# Antibody mutations against a Jeotgalicoccus rhodanese-like domain

An arginine stands near the middle of this site, its positive charge reinforced by neighboring arginines and lysines. Glutamates lie to one side, and a small greasy patch of leucine, phenylalanine and valine lies to the other. The target is the rhodanese-like domain-containing protein from Jeotgalicoccus, and the binder is an antibody Fv. Everything below, structures and outcomes alike, is computed, not measured.

Target sequence: MDININEINTVLGKDGKVVIDVRETEELKETGFIPGAVHYPLSTFNLDELTLDKSKEYYLVCKSGGRSKRVQDHMLLHGYNANNIEGGMSEYHGVRSYF

Starting heavy and light chains: VH: QVQLQQPGAELVKPGASVKLSCKASGYTFIFFSIHWVKQRPGRGLEWIGRIDPGKDTTAYNEKFKSKATLTVDKPSSTAYMALSSLTSADSAVYYCARAEPDDLKRFDYWGQGTTLTVSS VL: QAVVTQESALTTSPGETVTLTCRSSTGAVTTSNYANWVQEKPDHLFTGLIGGTSSRAPGVPARFSGSLIGDKAALTITGGQTEDEAIYFCALRYSGVWVFGGGTKLTVL

The two are predicted to dock like this:
């Protein structure tokens, strides 16, 4: 089930719910990032190495939703509860952290 | 570490076909596209096409549509380019390159290239 | 098909700033062309540097930057080093098709 990026506070920091930013590190440095999101860049994203908890709900974010959709599809095939955040950081109006 | 492994050389006769390989490792294969590029001395680089293993799509430079066929084998993380009806004009170095397929469209890692020689 | 034009050769010295340009026969280069810069070193060693106009690939030194300057894409090397001697290709995307420039041979003396 996809949600809009400006609804992220309904899941961010909630028990059993994890927001993952799959953008590359350079993008986070340039634009900032959502505080409380976990950063797993697409370039090194590997489910076998991450050993993510399958009991949790994952909410995937990138710039515009394309990359995060790829990660969602992959995670769903491997038995994860994965949700794509539509709109991505390009439409995000909330609080940002910077490096 | 991301690697794209290509055979160093292939020697084939005119009129034959060849299937060039590009073995990817160190990343999730279906998250990136694989592009194929031809290099001949004095003619620079020519983009042949790309394959997106995540979306199961291809795109080709019109010049190469009747020459090249791009495929993947997802379980082995390997991309292939088949070249048909080979002539001396097909003698070149052929590279595979990885690119982010959506927002950046950035080439990053390249194979070492396969030198294809078409000779009687 | 579009033609992408680069300087054939440029010379710089260590510590100097040099800018390589990339021109499109179809008009001004925009962010919709996703300008890419690729470095070729001896023995066919290719490395992607910049894509999406300005985004550095992983591990690329900060002295490399990409931008649009006037109607062209540009690669700027700030404080060039001897190991930057290489051939630099730009590539522009037109409706899903990539066109490479002829490459710029950068000499660092």
């Amino acid at each position: 089930m996809d949600i809009n990026i400006n609804e992220i506070n309904t899941v961010l920091g909630k028990d059993g719910k994890v927001v993952i930013d799959v953008r590359e590190t350079e993008e986070l440095k340039e634009t900032g990032f959502i505080p409380g999101a976990v950063h797993y860049p697409l370039s090194t994203f590997n489910l076998d190495e991450l050993t993510l908890d399958k009991s949790k709900e994952y909410y995937l974010v990138c710039k515009s939703g394309g990359r995060s959709k790829r990660v969602q599809d992959h995670m769903l095939l491997h038995g994860y509860n994965a949700n794509n955040i539509e709109g991505g950081m390009s439409e995000y109006h909330g609080v940002r952290s910077y490096f | 570490q991301v690697q794209l492994q290509q055979p160093g050389a292939e020697l084939v006769k005119p009129g034959a076909s060849v299937k060039l390989s590009c073995k990817a490792s160190g990343y999730t294969f279906i998250f990136f596209s694989i592009h194929w590029v031809k290099q001949r001395p004095g003619r620079g680089l020519e983009w042949i096409g790309r394959i997106d293993p995540g979306k199961d799509t291809t795109a080709y430079n019109e010049k190469f549509k009747s020459k090249a066929t791009l495929t993947v084998d997802k379980p082995s993380s390997t991309a292939y380019m088949a070249l048909s009806s080979l002539t001396s004009a097909d003698s070149a170095v052929y590279y595979c390159a990885r690119a982010e397929p959506d927002d950046l469209k950035r080439f990053d890692y390249w194979g070492q290239g396969t030198t294809l020689t078409v000779s009687s | 098909q579009a033609v992408v034009t680069q300087e054939s050769a440029l010379t710089t010295s260590p510590g100097e700033t040099v800018t390589l340009t990339c021109r499109s026969s179809t008009g001004a280069v925009t962010t919709s062309n996703y300008a890419n810069w690729v470095q070729e070193k001896p023995d066919h060693l290719f490395t992607g540097l910049i894509g999406g106009t300005s985004s550095r690939a992983p591990g690329v030194p900060a002295r490399f930057s990409g931008s649009l300057i006037g109607d062209k894409a540009a690669l700027t090397i700030t404080g060039g080093q001897t190991e930057d001697e290489a051939i630099y290709f730009c590539a522009l995307r037109y409706s899903g098709v990539w066109v490479f420039g002829g490459g710029t041979k950068l000499t660092v003396l």

Residues are numbered sequentially along each chain, not by an antibody scheme. The central arginine is the target's R70, with K63, R67 and K69 around it. The glutamates are E24, E26 and E27, and the greasy patch is L42, F45 and V71. Each step mutates the best design so far.

## Step 1: heavy-chain F to Y at position 31 and D to Y at position 52

Heavy-chain F31, in CDR-H1, lies against the target's L42, F45, R70, V71 and H74. Heavy-chain D52, in CDR-H2, forms a salt bridge with R70. The double mutant is predicted to bind far worse, so the starting design remains the best so far. The model finds no reliable placement for it, leaving no new contacts to read. Losing the acid that faces R70 is a plausible cause, but the two mutations can't be separated.

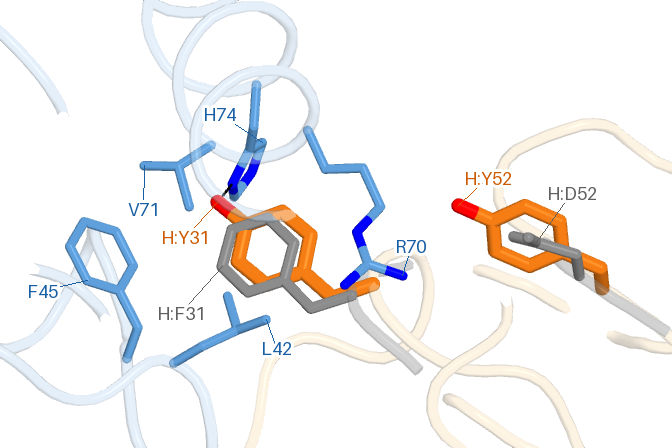
Heavy-chain F to Y at position 31 and D to Y at position 52, with old side chains in gray, new ones in orange and the target's L42, F45, R70, V71 and H74 in blue. Throughout, dashed lines are the polar contacts of just the one model drawn; the discussion ignores those that don't recur across predictions.

## Step 2: heavy-chain F to D at position 32 and R to Y at position 106

Heavy-chain F32 rests on the target's L42 and S43, while heavy-chain R106, in CDR-H3, pairs with E26. This variant scores far below the best design so far and is dropped. Again no trustworthy pose emerges. A charged aspartate probably suits the surface of L42 poorly, though the loss of R106 could also matter.

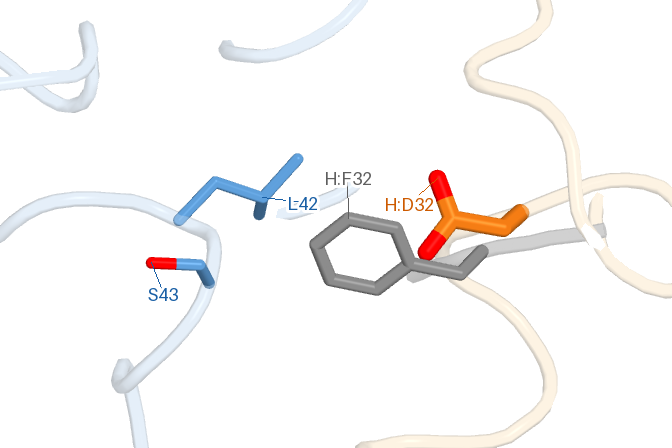
Heavy-chain F to D at position 32, near the target's L42 and S43.

## Step 3: heavy-chain G to W at position 54 and R to Y at position 106

Heavy-chain G54, in CDR-H2, only grazes the target's R70, and R106 still holds its salt bridge with E26. The pair is predicted to bind better, and both mutations are carried forward. W54 now covers K69, R70 and D73 and hydrogen-bonds to D73. Y106 trades E26 for contact and a hydrogen bond with E24. The larger aromatic surface at position 54 likely helps, but the gain belongs to the pair.

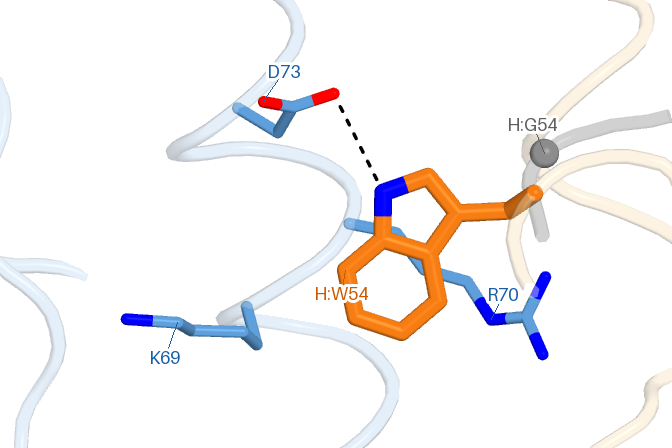
Heavy-chain G to W at position 54, with the target's K69, R70 and D73.

## Step 4: heavy-chain W to G at position 54, L to A at position 104 and Y to K at position 106

This step removes W54 and its contacts with the target's K69, R70 and D73. It also trims L104, which sits against E27, and replaces Y106, which touches E24. The triple mutant is computed to be unfavorable, and the best design so far stands. G54 scarcely meets R70, and neither A104 nor K106 keeps a lasting contact. The simplest inference is lost side-chain surface, with no way to divide the blame.

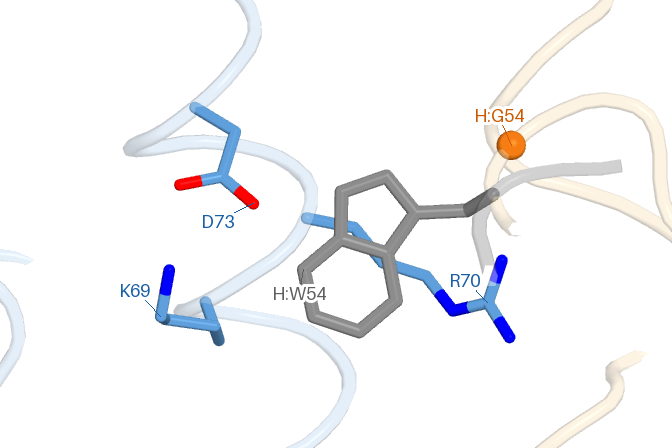
Heavy-chain W to G at position 54, with the target's K69, R70 and D73.

## Step 5: heavy-chain F to Y at position 32 and K to Y at position 105

Heavy-chain F32 touches the target's L42 and S43; K105 has no lasting contact. The new version scores above the best design so far and replaces it, with both tyrosines kept. Y32 stays on L42 but leaves S43, Y105 reaches nothing lasting, and Y106 loses its hydrogen bond to E24. These contacts don't explain the improvement.

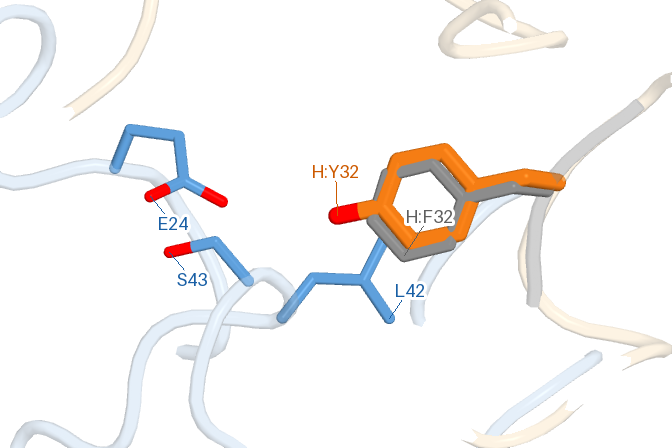
Heavy-chain F to Y at position 32, with the target's E24, L42 and S43.

## Step 6: heavy-chain I to Q at position 30 and D to N at position 52

The backbone of heavy-chain I30 hydrogen-bonds to the target's R70, and D52 forms its salt bridge with the same arginine. Together the mutations are predicted to bind far worse, and neither is kept. Q30 just brushes R70, and N52 holds no lasting contact. W54 also loses K69 and its hydrogen bond to D73. Asparagine is close to aspartate in size but uncharged, so the missing charge is a likely factor.

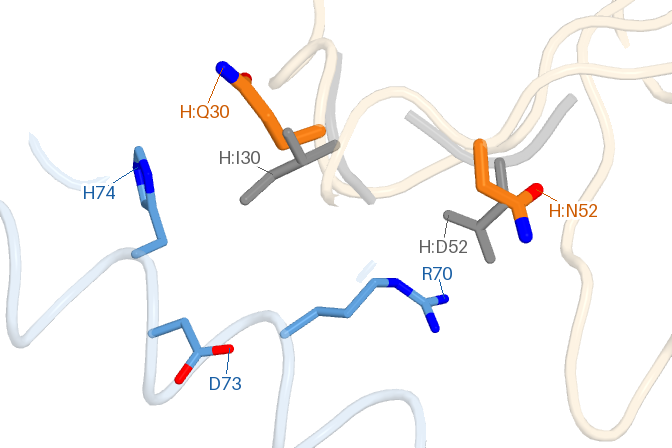
Heavy-chain I to Q at position 30 and D to N at position 52, with the target's R70, D73 and H74.

## Step 7: heavy-chain W to G at position 54 and E to D at position 100

W54 again gives up its place over the target's K69, R70 and D73. Heavy-chain E100, in CDR-H3, lies along R67 and forms a salt bridge with it. The result is computed to be strongly unfavorable, so the best design so far is unchanged. G54 and D100 make only marginal contact with R70 and R67. Aspartate keeps the charge but is shorter, which may leave it out of reach.

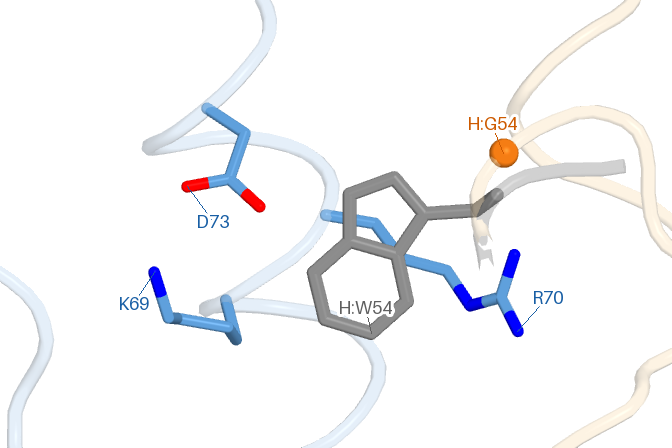
Heavy-chain W to G at position 54, with the target's K69, R70 and D73.

## Step 8: heavy-chain I to M at position 30, F to L at position 31 and D to Y at position 52

Before the change, I30 offers its backbone hydrogen bond to the target's R70, F31 covers L42, F45, R70, V71 and H74, and D52 pairs with R70. The triple mutant scores far below the best design so far and is set aside. L31 keeps most of that surface but loses H74, M30 hardly reaches H74, and Y52 makes no lasting contact. Tyrosine can't replace aspartate's negative charge, a probable part of the loss.

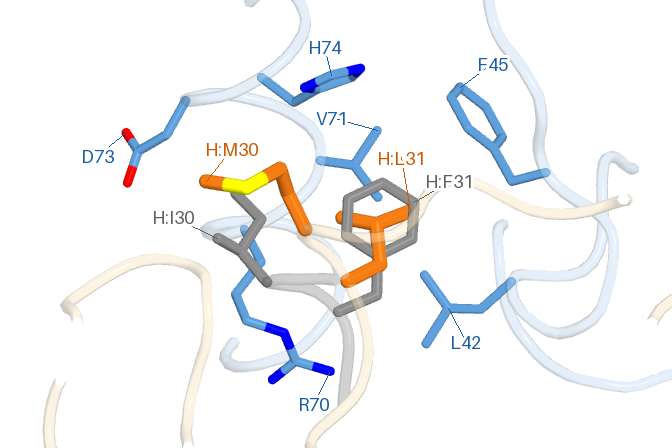
Heavy-chain F to L at position 31 and I to M at position 30, with the target's L42, F45, R70, V71, D73 and H74.

## Step 9: heavy-chain I to T at position 30, light-chain S to N at position 55 and A to V at position 57

Heavy-chain I30 contributes its backbone hydrogen bond to the target's R70. Light-chain S55 and A57, both in CDR-L2, have no lasting contact. This combination is predicted to bind better, and all three mutations are carried forward. T30 retains the backbone bond, while N55 and V57 still touch nothing lasting. Elsewhere, heavy-chain L104 gains R67 and light-chain P58 gains E24, which may account for part of the benefit.

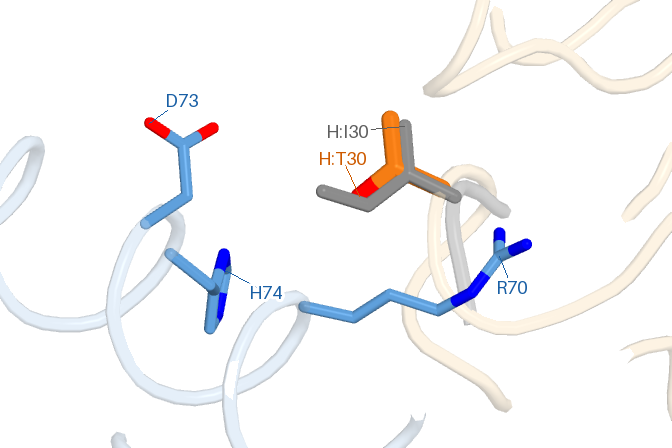
Heavy-chain I to T at position 30, with the target's R70, D73 and H74.

## Step 10: heavy-chain L to H at position 104 and light-chain R to Y at position 56

Heavy-chain L104 now nestles against the target's E27 and R67, and light-chain R56 merely skims E26. The pair scores below the best design so far, which stays in place. H104 gains a hydrogen bond to E27 but loses R67, and Y56 settles on E26. Giving up leucine's greasy contact with R67 may cost more than the new bond returns.

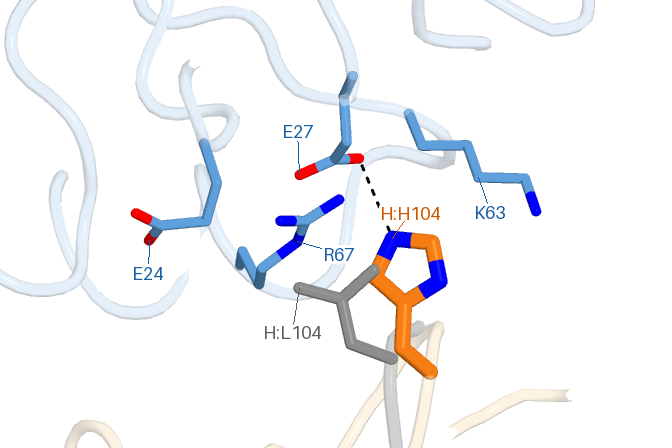
Heavy-chain L to H at position 104, with the target's E24, E27, K63 and R67.

## Step 11: heavy-chain T to F at position 30 and D to G at position 103

T30 holds R70 through its backbone. Heavy-chain D103 contacts the target's K63 and R67, with a salt bridge to R67 and a hydrogen bond to S64. The double mutant is predicted to bind far worse and is not kept. The whole pose shifts: F30 finds H74, but G103 has no lasting contact. Glycine has no acidic side chain to offer this basic patch, a likely contributor.

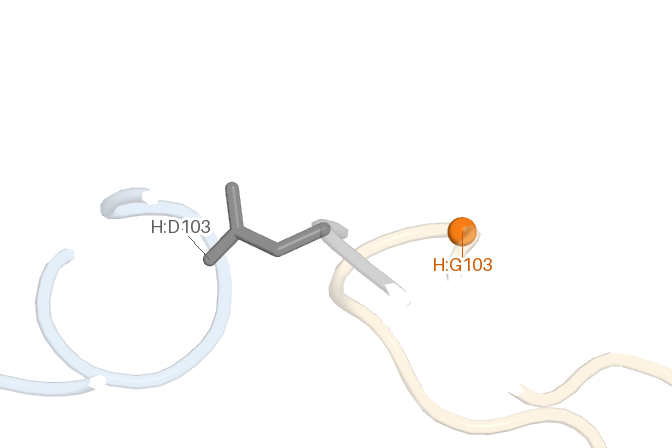
Heavy-chain D to G at position 103, with the old binder laid onto the new pose and no target residue close enough to be drawn.

## Step 12: heavy-chain D to E at position 52 and L to E at position 104

D52 pairs with the target's R70, and L104 lies on E27 and R67. The two glutamates are computed to be strongly unfavorable, and the best design so far holds. The pose moves again. E52 loses R70 despite keeping its charge, while E104 bridges to K63 but sits near E27. Repulsion between like charges at E27 is one reasonable explanation.

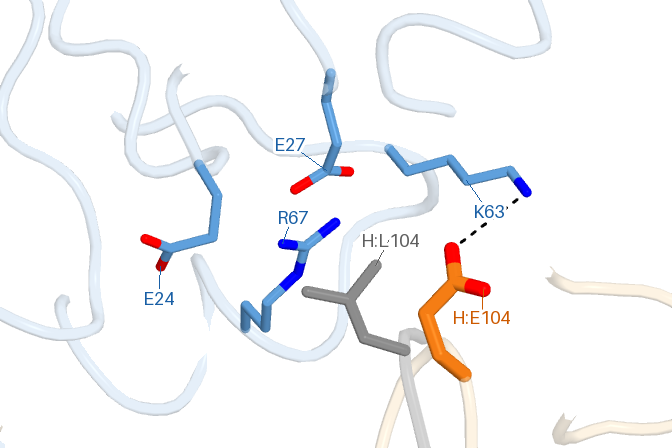
Heavy-chain L to E at position 104, with the target's E24, E27, K63 and R67.

## Step 13: heavy-chain P to I at position 101 and light-chain P to D at position 58

Heavy-chain P101 has only slight contact with the target's R70; light-chain P58 rests on E24. The variant is predicted to bind worse and goes no further. I101 touches R70 as lightly as proline did, whereas D58 ends up close to E24 and E26. Placing an acid beside two others probably hurts.

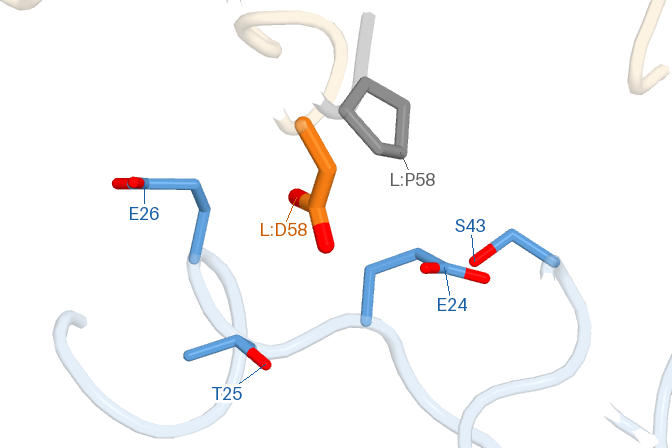
Light-chain P to D at position 58, with the target's E24, T25, E26 and S43.

## Step 14: heavy-chain F to W at position 31 and D to P at position 103

F31 covers the target's L42, F45, R70, V71 and H74, and D103 engages K63, S64 and R67. This design scores far below the best so far, which is retained. The model can't place it with confidence, so the contacts can't say why. Proline's lack of charge and tryptophan's extra bulk are both candidates.

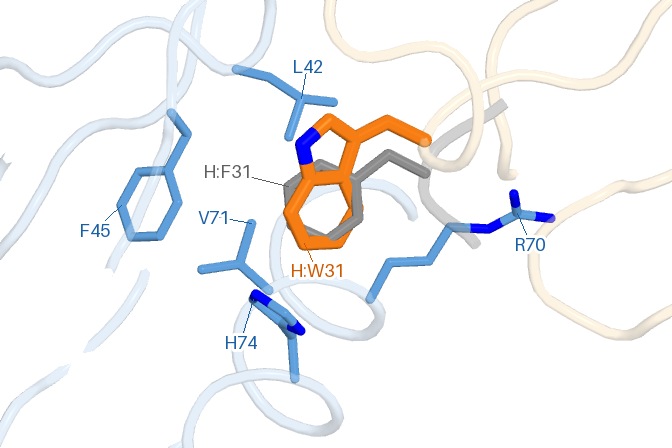
Heavy-chain F to W at position 31, with the target's L42, F45, R70, V71 and H74.

## Step 15: heavy-chain D to L at position 102 and D to P at position 103

Heavy-chain D102 touches the target's G66 and forms a salt bridge with R70; D103 does the same with R67 while also reaching K63 and S64. Replacing both is predicted to bind far worse, and neither mutation is kept. No dependable pose results. Removing two acids from a basic surface is the likely problem.

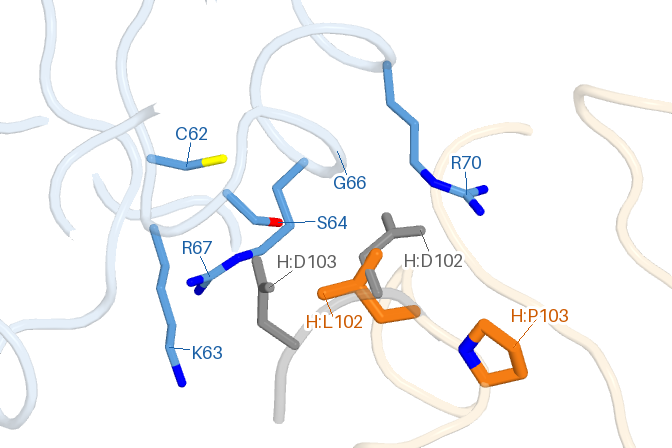
Heavy-chain D to P at position 103 and D to L at position 102, laid onto the earlier design's pose, with the target's C62, K63, S64, G66, R67 and R70.

## Step 16: heavy-chain W to Q at position 54, D to W at position 103 and L to E at position 104

The starting contacts are W54 on the target's K69, R70 and D73, D103 on K63, S64 and R67, and L104 on E27 and R67. The triple mutant is computed to be strongly unfavorable and is rejected. Q54 hydrogen-bonds to R70 but loses K69 and D73. W103 still covers K63 and R67 without the salt bridge, and E104 has no lasting contact. Surface without charge may not be enough at position 103.

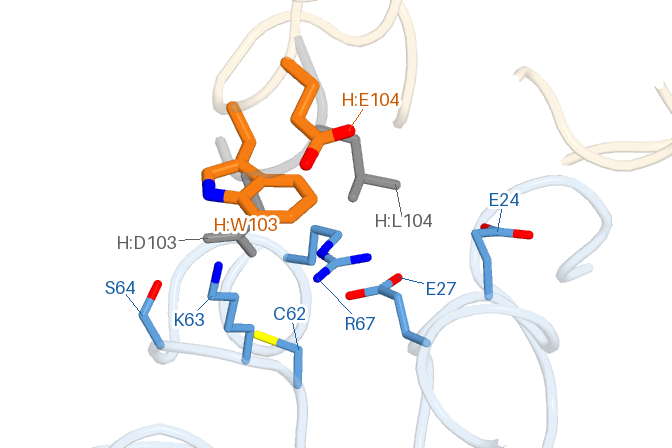
Heavy-chain D to W at position 103 and L to E at position 104, with the target's E24, E27, C62, K63, S64 and R67.

## Step 17: heavy-chain E to Q at position 100 and L to N at position 104

E100 lies along the target's R67, and L104 touches both E27 and R67. The pair scores below the best design so far, which is unchanged. Q100 remains on R67, but N104 only glances off E27 and R67. Asparagine is smaller and more polar than leucine, which fits the weaker contact.

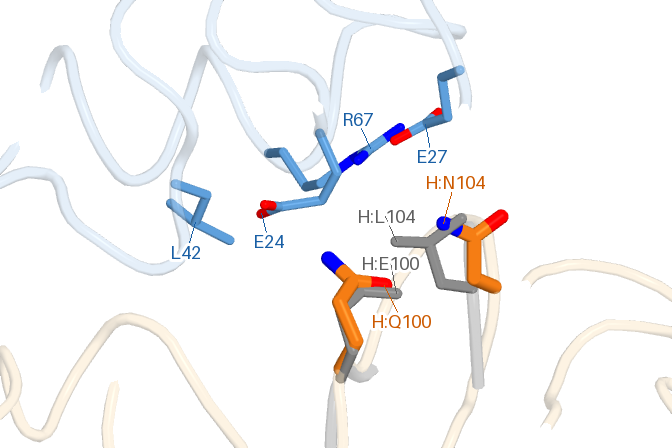
Heavy-chain L to N at position 104 and E to Q at position 100, with the target's E24, E27, L42 and R67.

## The overall best design

The best design is the one from step 9. It carries heavy-chain T30, Y32, W54, Y105 and Y106, plus light-chain N55 and V57. It is predicted to bind far better than the start, with a confidently modelled interface.

Final heavy and light chains: VH: QVQLQQPGAELVKPGASVKLSCKASGYTFTFYSIHWVKQRPGRGLEWIGRIDPWKDTTAYNEKFKSKATLTVDKPSSTAYMALSSLTSADSAVYYCARAEPDDLYYFDYWGQGTTLTVSS VL: QAVVTQESALTTSPGETVTLTCRSSTGAVTTSNYANWVQEKPDHLFTGLIGGTSNRVPGVPARFSGSLIGDKAALTITGGQTEDEAIYFCALRYSGVWVFGGGTKLTVL

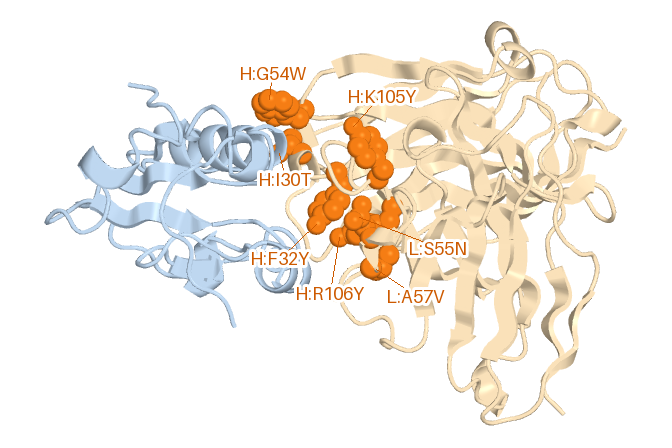
The whole final complex, with the target in pale blue, the binder in pale orange and the side chains that differ from the start as orange spheres.

## What this target wants from a binder

The predictions favor acids facing the basic patch. Heavy-chain D52 and D102 pair with the target's R70, and D103 pairs with R67. Every variant that changes one of them is predicted to be far worse, though always alongside another mutation. At position 52 even glutamate fails, so charge alone doesn't seem to suffice. E100 also looks worth keeping, with the same doubt.

Heavy-chain position 31 favors phenylalanine over the greasy patch; tyrosine, leucine and tryptophan all appear in much weaker combinations. Position 32 accepts an aromatic residue on L42, while aspartate there comes with a large loss. Position 54 favors tryptophan across K69, R70 and D73, and the glycine and glutamine variants fare worse in company. Position 30 seems to matter mainly through its backbone bond to R70, and threonine keeps it.

Near E24, E26 and E27, the predictions favor leucine at heavy-chain position 104 and proline at light-chain position 58. Avoid adding acids there, and avoid trimming L104. The roles of Y105, Y106, N55 and V57 remain unclear, because each arrives with other mutations and none has a clear contact in the final model.